# Fitting a minibinder to an HPt domain

A histidine sits at one edge of the binding site on this target, an HPt domain-containing protein from Edaphobacter. Beside it lies a helical surface with several glycines, a methionine and a scattering of charges. The binder is a helical protein of 89 residues. Every structure and outcome here comes from computational prediction, and none has been measured in the laboratory.

Target sequence: MERGHVRPSAGDSLHLSALELILELIMDQKTEAKVDHLIAELWRKNLPSLRDRLDMLDRAAAEAASGKLTEATRAEAQSIAHKLAGNLGMFGYPKGSEVASKMEHALKTPTSETLLTLTELAKQLRQTLPGL

Starting binder: PPPLSPAERAAAERAEARRLAFVFARRMLRNLIPIKERGIVTSAEVVRYLREQLEEFLPALRRAGLPSFDPDEIREVFEELIDEFLRSQ

Each variant mutates the binder and is compared with the running best, which at first is the starting design.

## 1. What follows from proline in a helix and methionine in a loop?

L29P replaces a first-helix leucine that grazes target Glu20, and F69M replaces a loop phenylalanine resting on target Leu38. The modelled interface deteriorates sharply, and the binder cannot be placed reliably. Proline may disrupt the helix, though the lost aromatic contact could also matter.

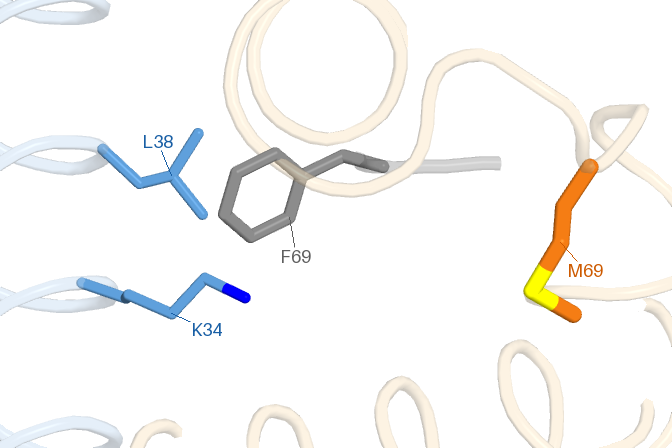
F69M near target Lys34 and Leu38, overlaid on the earlier pose, with the old side chain gray, the new one orange and target residues blue. The close-ups each come from a single predicted structure, whose polar contacts are dashed; the text counts only contacts that most of the models share.

## 2. How do a polar swap and a charge reversal combine?

L20Q alters a first-helix leucine lying against target Lys34. E56K alters a second-helix glutamate that forms a salt bridge with target Arg53 and touches Lys83. This variant is expected to be a much weaker binder, with no dependable pose. Lysine would face two positive neighbours, so repulsion is a plausible contributor.

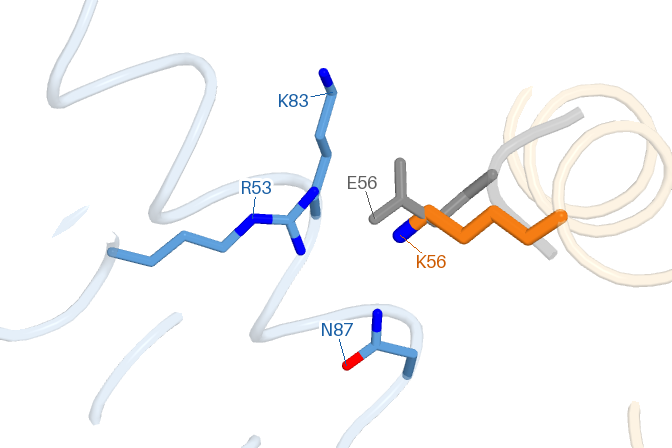
E56K overlaid on the earlier pose, with target Arg53, Lys83 and Asn87.

## 3. What happens with two different hydrophobic side chains on the first helix?

R19F replaces an arginine that skims target Met27 and Thr31, while M28I replaces a methionine touching target Met90. Predicted binding is reduced, and the binder's position is uncertain. Branched isoleucine may lack methionine's flexible reach, but the two effects cannot be separated.

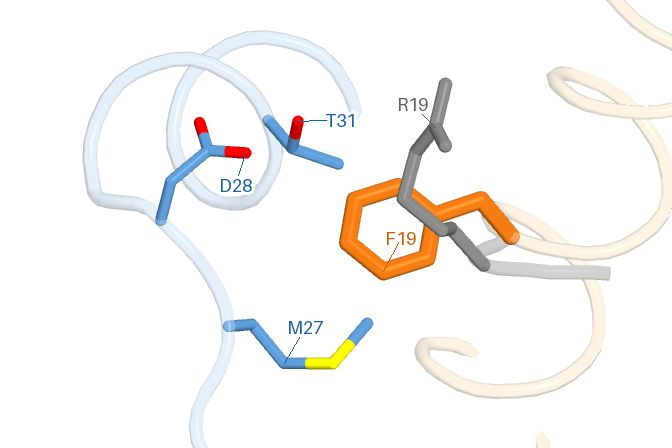
R19F with target Met27, Asp28 and Thr31.

## 4. How does the first helix respond to aspartate and lysine?

I33D changes an isoleucine with no consistent target contact. R38K changes an arginine that hydrogen-bonds to target Ser97 and the backbone of Ala85. The modelled interaction gets weaker, and no trustworthy pose emerges. Lysine may be unable to reproduce arginine's spread of hydrogen bonds, and aspartate could unsettle the binder's own fold.

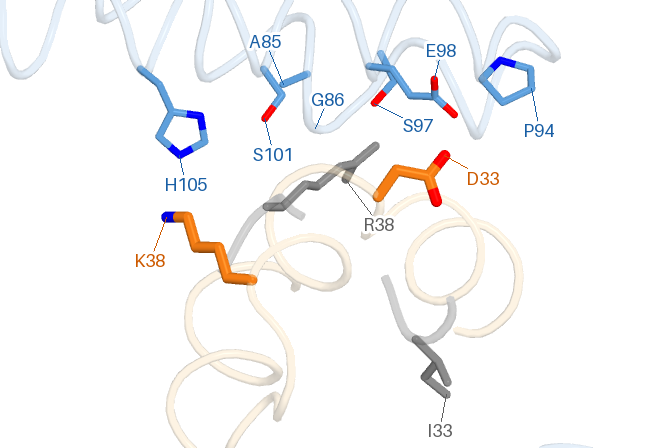
R38K and I33D overlaid on the earlier pose, with target residues including Ala85, Ser97 and Glu98.

## 5. What if two arginines become neutral?

R27Y replaces a first-helix arginine that forms salt bridges with target Glu32 and Asp36 and lies across Val35 and Ile39. R38Q replaces the arginine bonded to target Ala85 and Ser97. Predicted binding is greatly reduced, leaving the placement unresolved. Tyrosine cannot balance the two acids, which probably accounts for part of the loss.

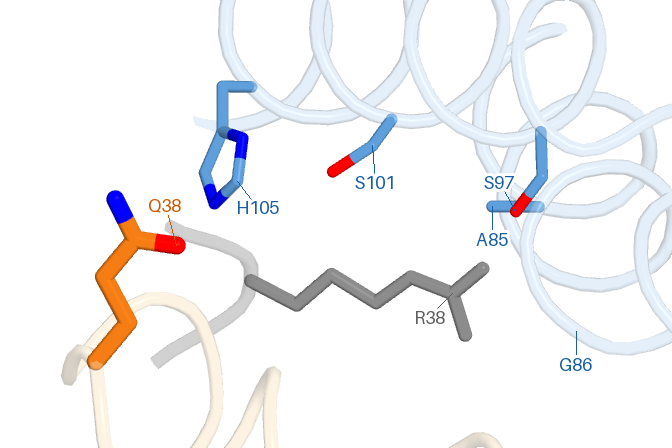
R38Q overlaid on the earlier pose, with target residues including Ala85 and Ser97.

## 6. What if the second helix gains two arginines?

E56R changes the partner of target Arg53, and F57R changes a phenylalanine nestled against target Asn87, Met90 and Phe91. The modelled interaction gets much weaker, with no convincing arrangement of the chains. As in variant 2, positive charge near target Arg53 and Lys83 is a likely problem.

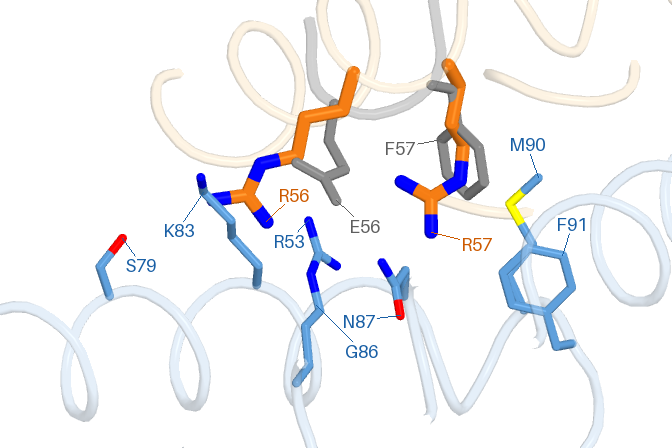
E56R and F57R overlaid on the earlier pose, with target residues including Arg53, Lys83, Met90 and Phe91.

## 7. What do a smaller side chain and an acid do on the second helix?

F57N replaces that same phenylalanine, and R63E replaces an arginine that only brushes target Asn46. The modelled interface improves greatly, and both mutations enter the running best.

The binder shifts: Asn57 hydrogen-bonds to target Asn46, and Glu63 forms a salt bridge with target Lys45. On the first helix, Met28 gains target Ile39 and Asn31 bonds to the backbone of target Met90, although Phe24 loses touch with that methionine. The new polar pairs may anchor a better fit, but neither mutation can take the credit alone.

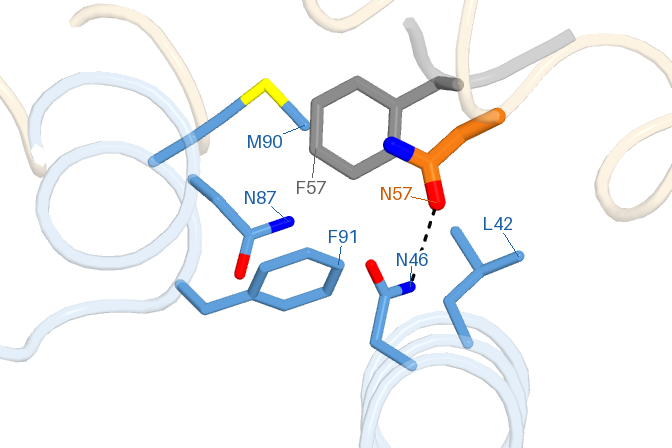
F57N with target Leu42, Asn46, Asn87, Met90 and Phe91.

## 8. How do methionine and a shorter acid fare?

L32M alters a first-helix leucine covering target Gly89 and Met90, and E56D shortens the glutamate paired with target Arg53. Predicted binding falls steeply. In a shifted pose, Met32 has no lasting contact, and Asp56 hydrogen-bonds to target His82 instead of pairing with Arg53. Reach seems to matter at position 56, as well as charge.

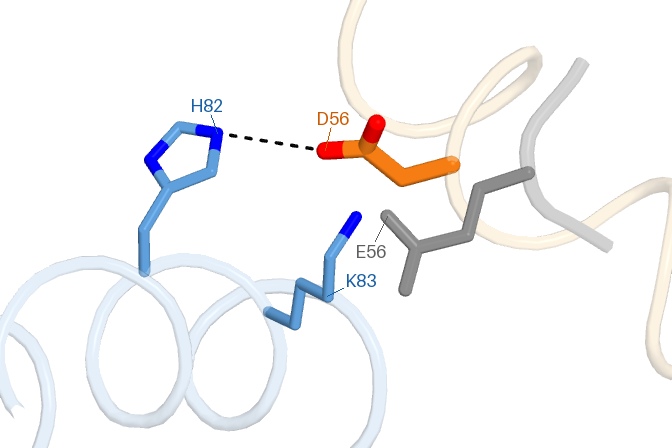
E56D with target His82 and Lys83, the old binder overlaid on the new pose.

## 9. What does phenylalanine do at position 57 alongside an acid in the loop?

I40E replaces a loop isoleucine touching target Glu98, while N57F replaces the asparagine bonded to target Asn46. The variant is expected to be a far weaker binder. Glu40 makes only glancing contacts, and Phe57 merely brushes target Leu38. Losing the hydrogen bond and placing an acid near target Glu98 could both contribute.

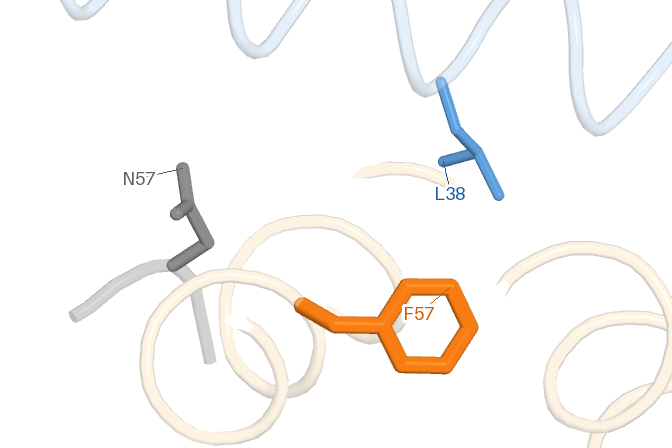
N57F with target Leu38, the old binder overlaid on the new pose.

## 10. What comes of aromatic rings around the target's methionine?

M28W replaces a methionine spanning target Ile39 and Met90. Q53Y replaces a second-helix glutamine that lies against target Gly86, Asn87 and Met90 and hydrogen-bonds to Asn87. The modelled interface deteriorates badly.

Trp28 keeps target Met90 and bonds to the backbone of Gly86, but Tyr53 hardly reaches Asn87, and the pose moves. The rings may be too bulky for this close approach.

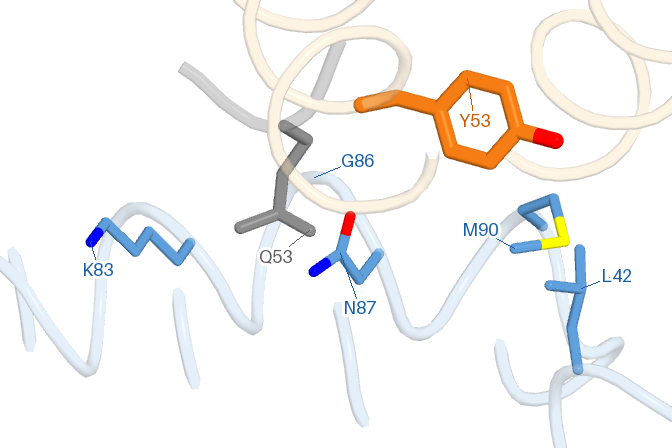
Q53Y with target residues including Gly86, Asn87 and Met90.

## 11. What do a loop proline and the removal of a hydroxyl bring?

I40P changes the isoleucine beside target Glu98. Y49F changes a second-helix tyrosine lying over target His82, Ala85 and Gly86. The modelled interaction gets far weaker. The binder moves, Pro40 makes no persistent contact, and Phe49 retains only target His82. Proline may reshape the loop, or the hydroxyl may help seat the ring.

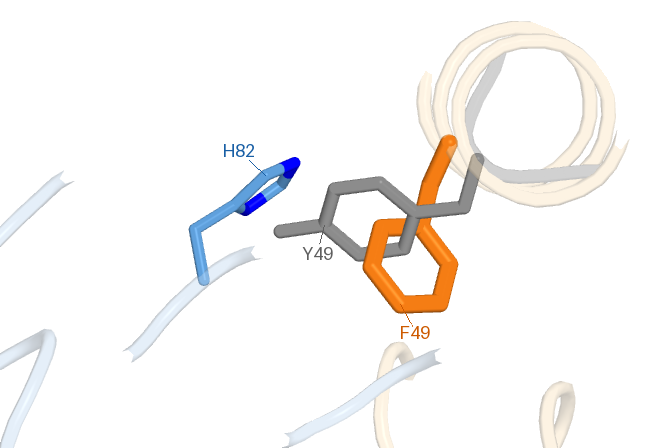
Y49F with target His82, the old binder overlaid on the new pose.

## 12. What happens when both residues over the target's glycines change?

N31I replaces a first-helix asparagine that touches target Met90 and Gly92 and bonds to the Met90 backbone. L32Y replaces the leucine on target Gly89 and Met90. Predicted binding is essentially unchanged, so the running best stays.

Ile31 meets target Gly89, Gly92 and Pro94, and Tyr32 bonds to the backbone of target Gly86. Meanwhile, the binder's Phe24 trades target Leu38 and Leu42 for Met90. Gains and losses appear to cancel.

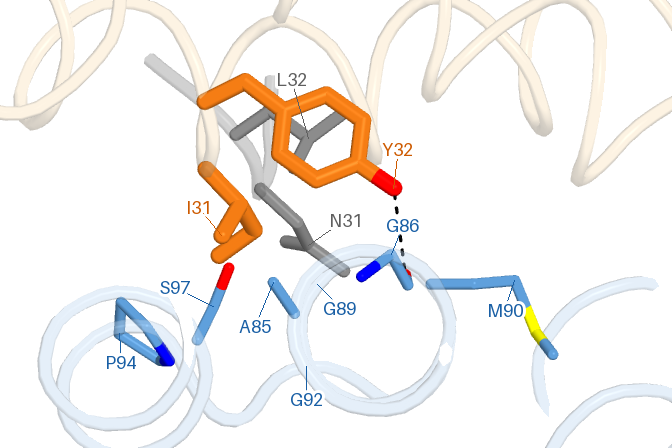
N31I and L32Y with target residues including Gly86, Gly89, Met90, Gly92 and Pro94.

## 13. How do two amide substitutions play out?

N57Q lengthens the side chain bonded to target Asn46, and A64N replaces a second-helix alanine in faint contact with target Leu38 and Glu41. Predicted binding drops substantially.

Gln57 turns to target Asn87 and Met90, while the backbone of Asn64 bonds to target Lys45. As the pose shifts, the first helix loses hydrophobic contacts with target Leu38 and Ile39. The longer amide may favor a poorer alignment.

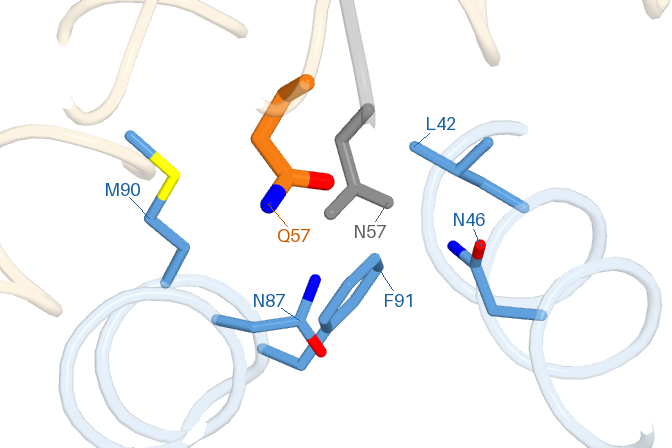
N57Q with target residues including Asn46, Asn87 and Met90.

## 14. How does tyrosine at position 32 pair with a serine?

L32Y again replaces the leucine on target Gly89 and Met90, now with E52S, which shortens a second-helix glutamate hydrogen-bonded to target His82. This variant is expected to be a weaker binder. Tyr32 again bonds to the backbone of target Gly86, but Ser52 scarcely reaches His82. Since variant 12 accommodates the tyrosine, serine is the likelier cause, though it is not isolated.

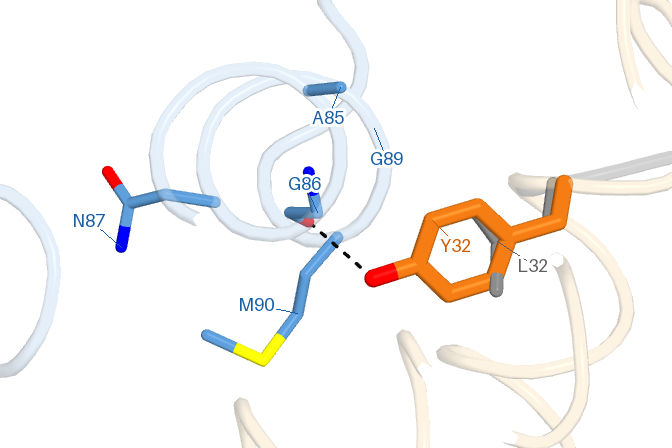
L32Y with target residues including Gly86, Gly89 and Met90.

## 15. What do longer side chains do at opposite ends of the second helix?

E45R replaces a glutamate that grazes target His105, and A64L enlarges the alanine near target Leu38 and Glu41. Predicted binding is improved, and both mutations join the running best.

Arg45 lies against target His82 and forms a salt bridge with Glu104. Leu64 fits against target Leu38, Glu41, Leu42 and Lys45. Engaging both ends of the helix apparently outweighs a lost salt bridge between the binder's Arg26 and target Glu32.

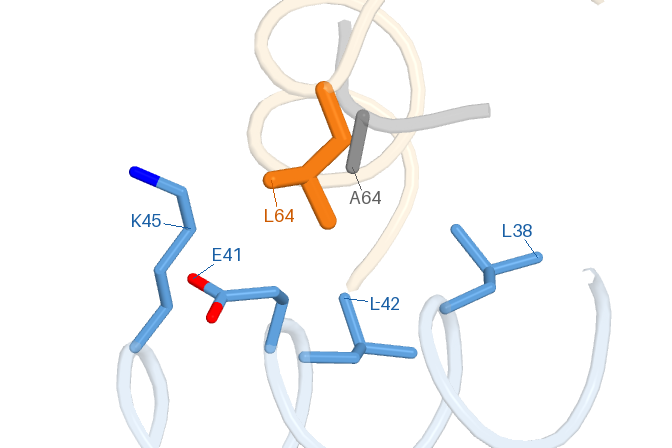
A64L with target Leu38, Glu41, Leu42 and Lys45.

## 16. What do a leucine isomer and a reversed charge do on the first helix?

L20I alters the leucine touching target Thr31 and Lys34, and K36E alters a lysine with no regular target contact. The modelled interaction stays about the same, and neither mutation is kept. Ile20 lightly touches target Thr31, Lys34, Val35 and Leu38, while Glu36 remains unengaged. Snug packing at position 20 seems dispensable.

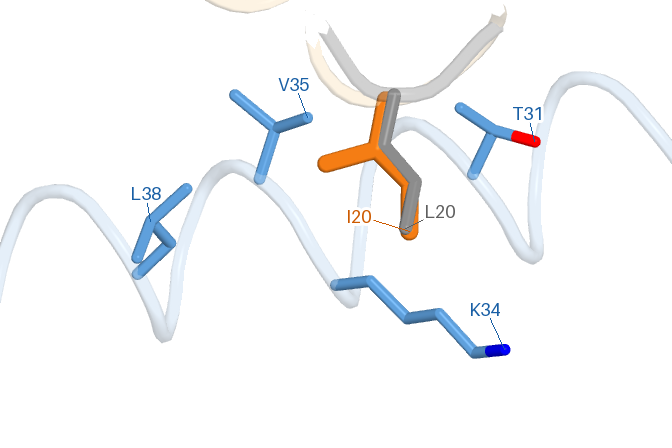
L20I with target Thr31, Lys34, Val35 and Leu38.

## 17. How does that isoleucine combine with a loop serine?

L20I replaces the same leucine, this time with D70S, at a loop aspartate that has no stable target partner. Predicted binding is largely unchanged, and the running best stands. Ile20 repeats its light contacts and Ser70 gains none. The binder's Ala60 loses target Lys45 and its Leu64 loses target Leu38, at little apparent cost.

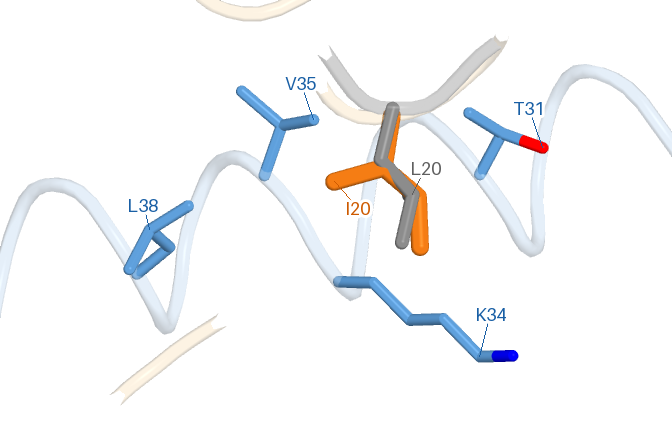
L20I beside target Thr31, Lys34, Val35 and Leu38.

## 18. What do tyrosine and arginine make of positions 57 and 64?

N57Y replaces the asparagine that bonds to target Asn46 and now also touches Leu42. L64R replaces the leucine set among target Leu38, Glu41, Leu42 and Lys45. The modelled interface deteriorates.

Tyr57 keeps both partners and adds target Asn87, Met90 and Phe91, while Arg64 touches target Leu38 and pairs with Glu41. However, the binder's Met28, Ala60 and Leu61 lose target Ile39, Lys45 and Leu42, respectively. The larger side chains may gain their contacts at their neighbours' expense.

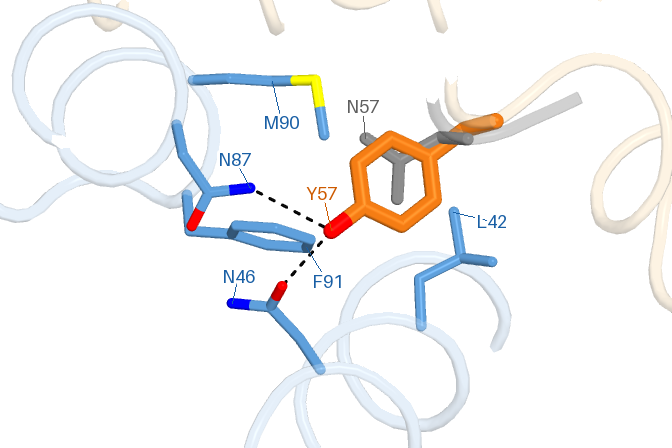
N57Y with target Leu42, Asn46, Asn87, Met90 and Phe91.

## What does this target want from a binder?

The overall best is variant 15, carrying E45R, F57N, R63E and A64L. It is expected to be a much stronger binder than the starting design, and its interface is modelled with confidence.

Final binder: PPPLSPAERAAAERAEARRLAFVFARRMLRNLIPIKERGIVTSARVVRYLREQLEENLPALRELGLPSFDPDEIREVFEELIDEFLRSQ

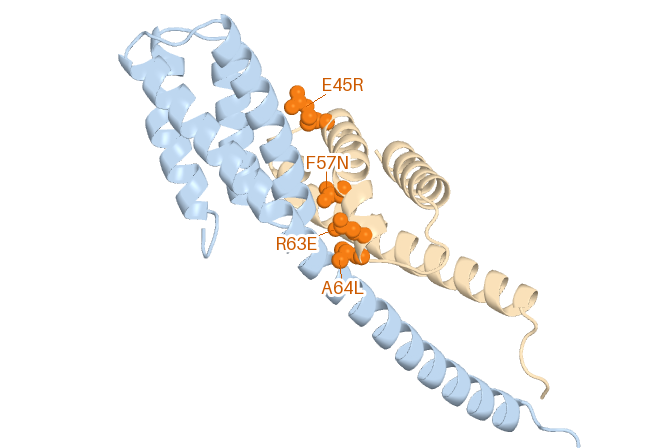
The whole final complex, with the target pale blue, the binder pale orange and side chains that differ from the start as orange spheres.

Because mutations come in pairs, individual preferences remain inferences. The predictions favor a hydrophobic centre, with the binder's Phe24, Met28, Leu32, Leu61 and Leu64 covering target Leu38, Ile39, Leu42 and Met90.

Around it, they favor polar side chains of the appropriate length: the binder's Asn57 for target Asn46, Gln53 for target Asn87, and Glu52 and Tyr49 beside target His82. They also favor complementary charges, with binder arginines at 27, 38 and 45 facing target Glu32 and Asp36, Glu98, and Glu104, respectively, and binder glutamates at 56 and 63 facing target Arg53 and Lys45.

Binder positions 20, 36 and 70 tolerate the modest changes of variants 16 and 17. The modelled results argue against positive charge or a shorter acid at 56, larger side chains at 57, paired aromatic rings at 28 and 53, and proline at 29 or 40. Above all, they favor side chains that meet a suitable partner without displacing the packing around them.